# A minibinder against a JAB domain-containing protein

The target is a JAB domain-containing protein from Adhaeribacter.

Target sequence: MNKKINTVREIRLQYRSRITREAPVITTSEEAYQVLKNYYDPDYLGIREEIIILYLNNANKVLGVYRGFSGGMTATVVDIRLILAVALKGLSTGIIISHNHPSGSLTASEADKKLTHQLKKAGELFGIKVLDHVIVSPQGTFLSFADEGLL

Starting minibinder: FLRPDDELIEVFDADQTVFTLRDGTERIAPSRVRIYRGNEGDDERFVFIIELFLDGQPPLTWYTEVIFFR

Backbone model:
Amino acid sequence: MNKKINTVREIRLQYRSRITREAPVITTSEEAYQVLKNYYDPDYLGIREEIIILYLNNANKVLGVYRGFSGGMTATVVDIRLILAVALKGLSTGIIISHNHPSGSLTASEADKKLTHQLKKAGELFGIKVLDHVIVSPQGTFLSFADEGLL
Amino acid sequence: FLRPDDELIEVFDADQTVFTLRDGTERIAPSRVRIYRGNEGDDERFVFIIELFLDGQPPLTWYTEVIFFR
């Protein structure tokens, strides 16, 4: 007796990034910044920290975007587990992490460096490379960890 | 942040969630994660709302949106 016709037992892995001609391709920090800036809310760039992560394939094409922020003013929360789980679900091999400094400072803090290192180490275990960490200002400027030798 | 047509699909509680504060310190706290599924045009959209339960404080809430491009 079949009573449950719509039971879904399959993990849905049909997301595929085969739409390559319209996906951004990122080969420089400037190109990364131009894509990233589209995902920051300009009304909040000077007010709160947000994290934007781009998920890329082997051809440096963007497969997806992560946007995160805190409801409070005192903490930036980084969930490395979630960041990497999203990369795995999206079949990504590279990520570009970014965050903004509402103050406009482009100085990488020790916390920024530590976070980048931790994510890089964790990603290596899964074959997921941290390609860059980009700090974004409200003034349309950025700092690239890769350009500065900070990765 | 949540949209009217986002659908709650999962709620998970964890006794220990590792997270990093703004000053670079690592903390461990109980958490609740709510996962919603929706759409961004033709793209698939997920929203994660993460509450971290810190002793003597209101919960710290972290909002995440993930969009998978088609």

Nothing here is measured in a laboratory: all structures are computed, and each effect is judged from a model's assessment of the interface.

## The binder's fourth strand and the loops

The first variant is R22W/T64Y/F68S. Binder Arg22 forms a salt bridge with target Glu49, Thr64 rests against target Tyr66 and Leu82, and Phe68 against target Tyr15, Val86, Lys89 and Gly90. Predicted affinity decreases sharply, and the model cannot place the binder reliably. Lost charge pairing, crowding or lost nonpolar contact could each contribute.

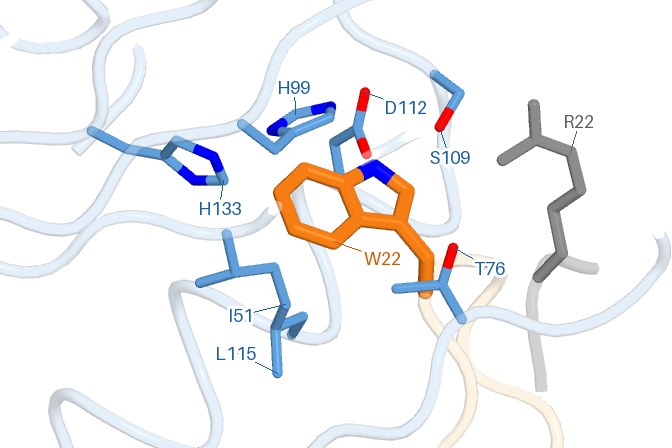
R22W, laid onto the earlier design's pose near target Ile51, Thr76 and His99, with the old side chain gray, the new one orange and target residues blue. Throughout, dashed lines are the polar contacts of just the one model drawn; only those that persist from model to model count as bonds in the text.

In F1M/L21M/E65S, binder Phe1 starts against target Phe69, Leu21 grazes target Ala75 and Thr76, and Glu65 shares a backbone hydrogen bond with target Arg67. The modelled interaction gets weaker. Met1 and Ser65 keep their predecessors' contacts and Met21 settles against Ala75, while binder Trp62 loses a hydrogen bond to target Tyr66. These modest changes reveal no clear cause.

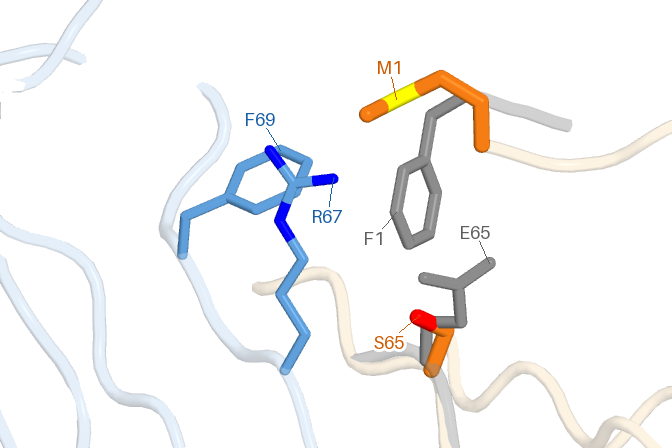
E65S and F1M beside target Arg67 and Phe69.

D23S/F69E replaces binder Asp23, which only brushes target Ala111, and binder Phe69, which lies along target Val62 through Val65 and hydrogen-bonds through its backbone to target Tyr15 and Leu63. The pair is predicted to impair binding severely, leaving the complex unsettled. A carboxylate probably suits this nonpolar stretch poorly, though its effect is not isolated.

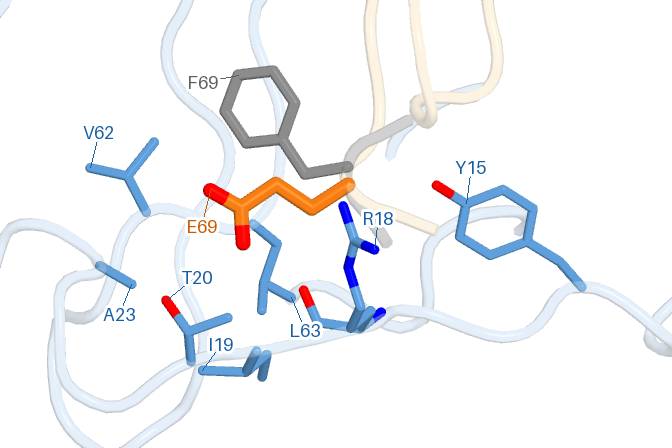
F69E near target Tyr15, Arg18, Val62 and Leu63.

F68I alone exchanges the binder ring that touches target Tyr15, Val86, Lys89 and Gly90. Predicted affinity is essentially unchanged. Ile68 leans on target Arg18 instead, which suggests that the ring's particular contacts are dispensable. The starting sequence remains the working design.

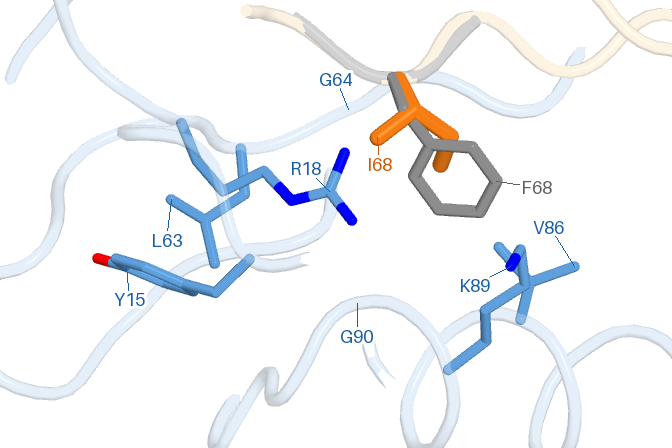
F68I among target Tyr15, Arg18, Val86 and Lys89.

Binder Glu65 and Ile67, whose backbones pair with target Arg67 and Val65, change together in E65P/I67E. This variant is far less likely to bind, by the model, and has no dependable placement. Proline lacks the amide hydrogen used in strand pairing and may distort the strand, although Glu67 could share responsibility.

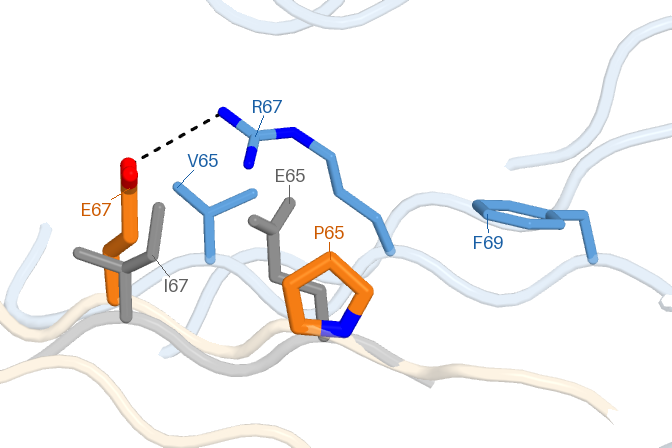
I67E and E65P opposite target Val65, Arg67 and Phe69.

F69H alters only the binder ring lying along target Val62 through Val65. It is inferior by the score, and the binding geometry becomes uncertain. Histidine is aromatic but smaller and more polar, so this position appears to depend on nonpolar bulk.

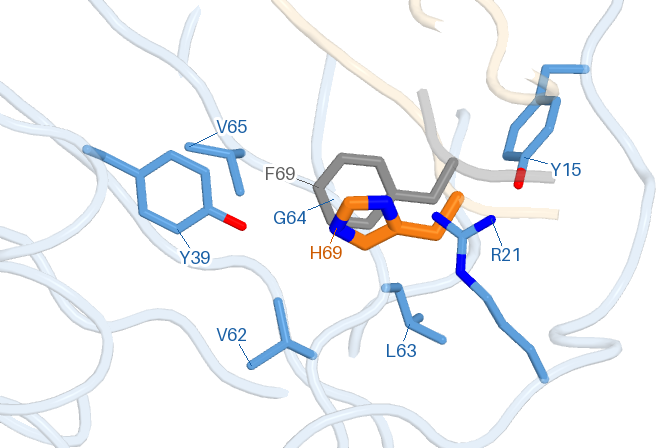
F69H near target Tyr39, Val62, Leu63 and Val65.

## The first strand and the sheet contacts

V18W/L21V replaces binder Val18, which has no consistent partner, and Leu21, at the fringe of target Ala75 and Thr76. The modelled interaction holds about level. Trp18 finds no partner either and Val21 only skims Thr76, so both positions seem peripheral in this arrangement.

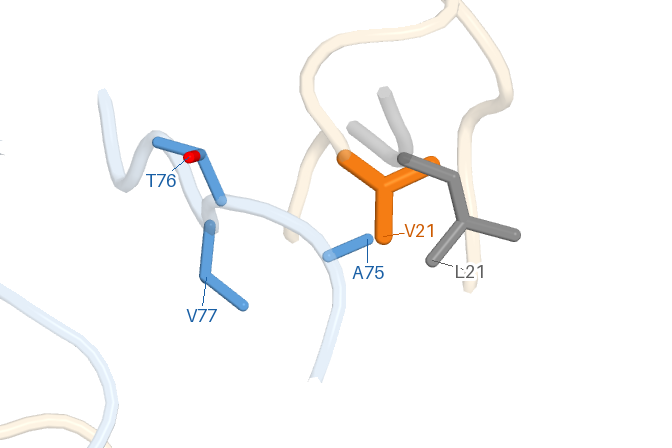
L21V beside target Ala75, Thr76 and Val77.

T17N changes a binder residue in glancing contact with target Arg81. It is predicted to leave binding much as it is. Asn17 does hydrogen-bond to Arg81, but such a bond may gain little over bonding to water. The working design is still the starting one.

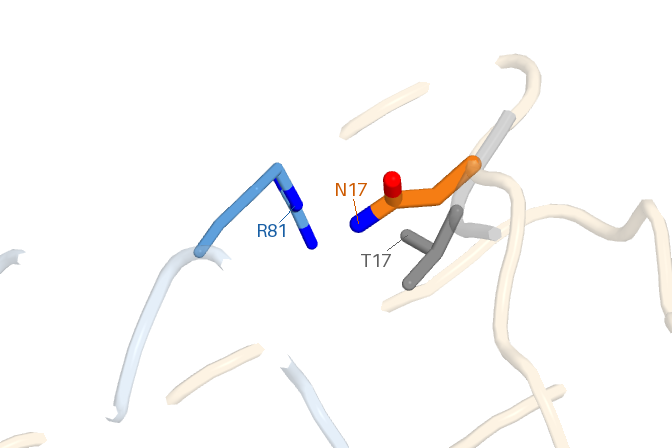
T17N next to target Arg81.

T64I removes the hydroxyl from the binder residue touching target Tyr66 and Leu82. Predicted affinity increases, and this variant becomes the working design. Ile64 keeps only the Tyr66 contact, binder Trp62 loses its contact with target Ile51 and its hydrogen bond to Tyr66, and binder Arg70 approaches the like-charged target Arg18. These contacts do not explain the gain. Plausibly, a nonpolar, strand-favoring side chain suits the tyrosine ring better.

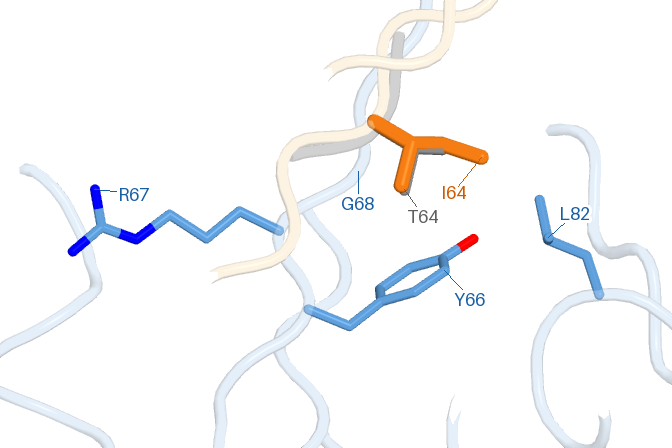
T64I near target Tyr66, Arg67, Gly68 and Leu82.

F1M/F68K/F69E replaces three binder phenylalanines. Phe1 touches target Phe69, Phe68 meets target Val86, Lys89 and Gly90, and binder Phe69 now covers target Tyr39 as well as Val62 through Val65. The modelled interaction gets much weaker, with no trustworthy arrangement. Placing charges against largely nonpolar surface is a likely cause, consistent with the other polar replacements at position 69.

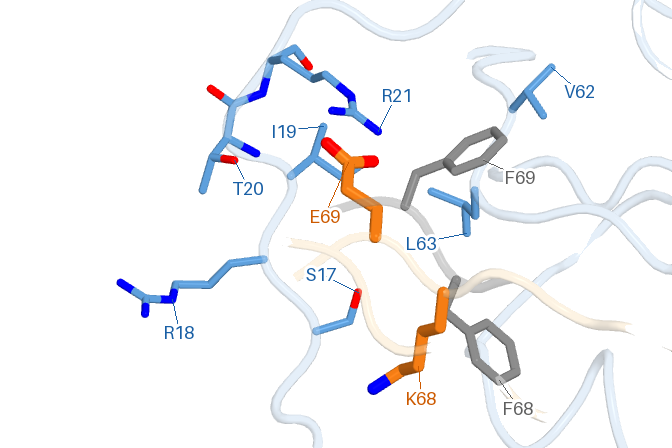
F69E and F68K, laid onto the earlier design's pose near target Arg18, Arg21, Val62 and Leu63.

T20N concerns binder Thr20, which lightly touches target Thr76, Val77 and Val78. The variant is about as likely to bind as the working design, by the model, and is not retained. Asn20 forms a backbone hydrogen bond with Val78, an interaction that needs no particular side chain and apparently adds little here.

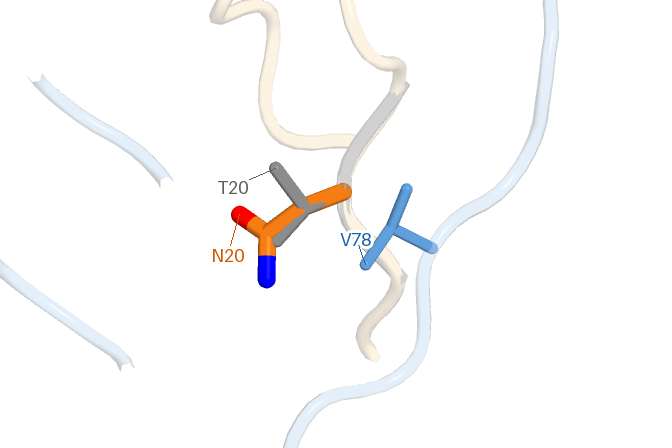
T20N beside target Val78.

## The face toward target Tyr66, Val77 and Leu82

F48Y/V66Y puts tyrosines in place of binder Phe48, on target Leu82, and binder Val66, on target Tyr66 and Val86. The replacements are predicted to impair binding. The new ring at 66 reaches further, to target Tyr55 and Val65, but Tyr48 has no stable contact. Binder Phe46 and Phe68 both leave target Lys89, and Trp62 trades target Ser70 for Asp79. The added bulk and hydroxyls may disturb the fit of the surrounding side chains.

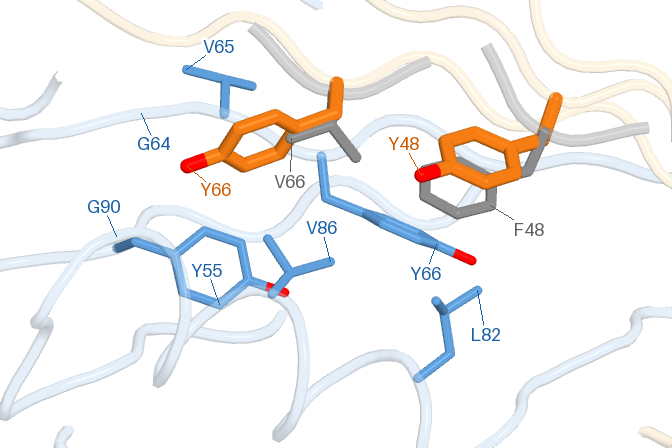
V66Y and F48Y near target Tyr55, Tyr66, Leu82 and Val86.

Y63W/I64E alters binder Tyr63, which touches target Phe69 and Gly71 and pairs with the former's backbone, and Ile64, on target Tyr66. It is far inferior by the score, and no convincing complex emerges. A charge at 64 would oppose the nonpolar preference suggested by T64I, but the larger ring at 63 may also interfere.

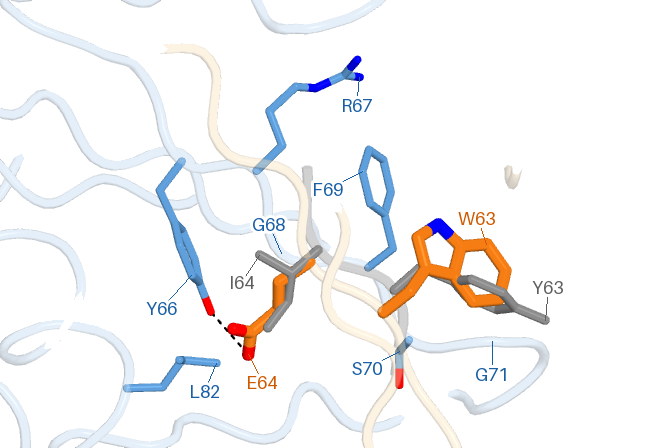
Y63W and I64E along target Tyr66 through Gly71, with Leu82 nearby.

In T17N/V66I, binder Thr17 starts at the edge of target Arg81, and Val66 against target Tyr66 and Val86. The modelled interaction gets stronger, and both replacements enter the working design. Asn17 only grazes Arg81 and Ile66 keeps the same partners, while binder Asp23 gains contact with target Ala75 and Trp62 with target Thr74. Because T17N alone was neutral, a snugger fit from isoleucine's extra carbon is a reasonable inference, though V66I is never tested by itself.

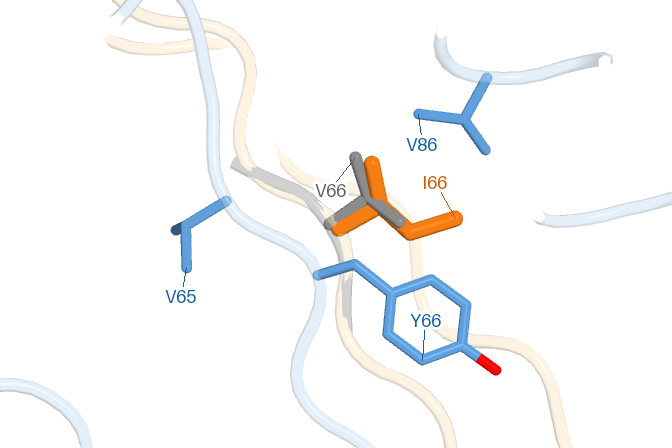
V66I against target Val65, Tyr66 and Val86.

Q16L/F48L/W62L introduces three leucines. Binder Gln16 has no regular partner, Phe48 touches target Leu82, and Trp62 touches target Ser70, Thr74, Thr76 and Val77 and hydrogen-bonds to the backbone of target Ala75. The set is predicted to improve binding and is carried forward. Leu16 brushes target Asp79 and Arg81, Leu48 keeps Leu82, and Leu62 keeps Ser70 and Val77.

The binder also shifts. Its Asp15 and Asn17 gain backbone hydrogen bonds to target Arg81 and Asp79, and its Val18 reaches target Val77. Meanwhile, binder Thr20, Leu21 and Arg22 lose contacts with target Val78, Val77 and Glu49, respectively. Smaller side chains may let the first strand settle more favorably, but no single leucine can be credited.

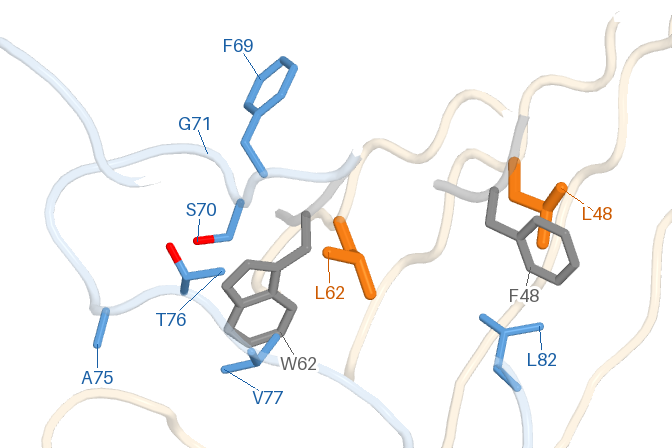
W62L and F48L near target Ser70, Thr76, Val77 and Leu82.

E10Q/N17T/D23P changes binder Glu10 and Asp23, loosely adjacent to target Arg9 and Ala111, and Asn17, whose backbone bonds to target Asp79. Predicted affinity decreases. Thr17 keeps that bond, while Gln10 and Pro23 have no lasting contacts. Binder Phe19 gains target Ala111 and Arg22 regains its salt bridge with target Glu49, but binder Thr20, Leu21 and Gly24 lose their hold on target Val77, Ile51 and Lys114, respectively. Proline may reshape this loop, although the replacements cannot be separated.

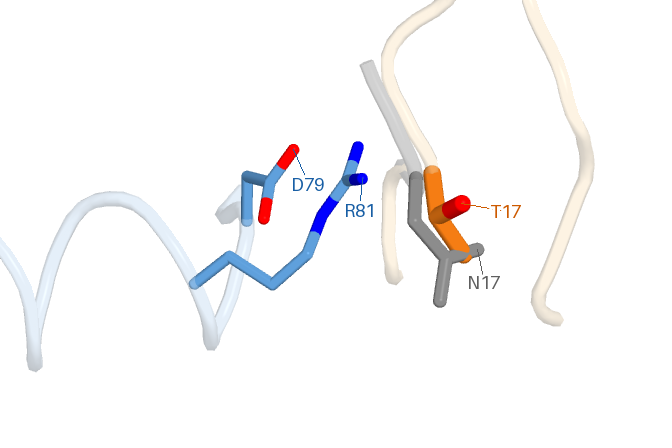
N17T beside target Asp79 and Arg81.

## The interface as a whole

The best design carries Q16L/T17N/F48L/W62L/T64I/V66I. It is far superior to the start by the score, and its interface is modelled with confidence.

Final sequence: FLRPDDELIEVFDADLNVFTLRDGTERIAPSRVRIYRGNEGDDERFVLIIELFLDGQPPLTLYIEIIFFR

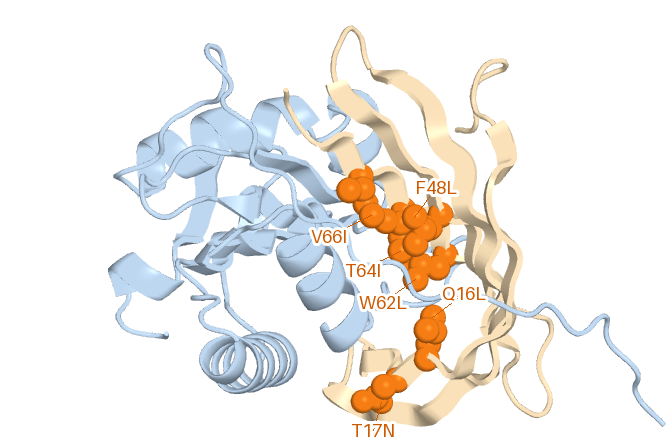
The whole final complex, with the target pale blue, the binder pale orange and side chains that differ from the start as orange spheres.

The predictions favor a binder that extends the target's sheet, with binder positions 61, 63, 65, 67 and 69 pairing through their backbones with target Gly71, Phe69, Arg67, Val65 and Leu63. The intervening side chains fare best when aliphatic and moderate in size: isoleucine at 64 and 66 against target Tyr66 and Val86, and, as part of a joint change, leucine at 62 against target Val77 and at 48 against target Leu82. Phenylalanine is preferred at binder position 69, over target Val62 through Val65, whereas 68 accepts isoleucine too.

A second contact runs from binder Asp15 to Leu21, hydrogen-bonding along target Thr76 to Arg81. In the final model, binder Phe19 and Leu21 supply nonpolar contact with target Leu115, and binder Glu26 pairs with target Lys114, though none is tested alone in that arrangement.

The predictions disfavor a polar residue at binder position 69. From combined replacements, they also argue against charges at 64, 67 and 68, proline in the pairing strand or the loop at 23, and tyrosines at 48 and 66. An extra hydrogen bond or a broader contact does not by itself raise predicted affinity.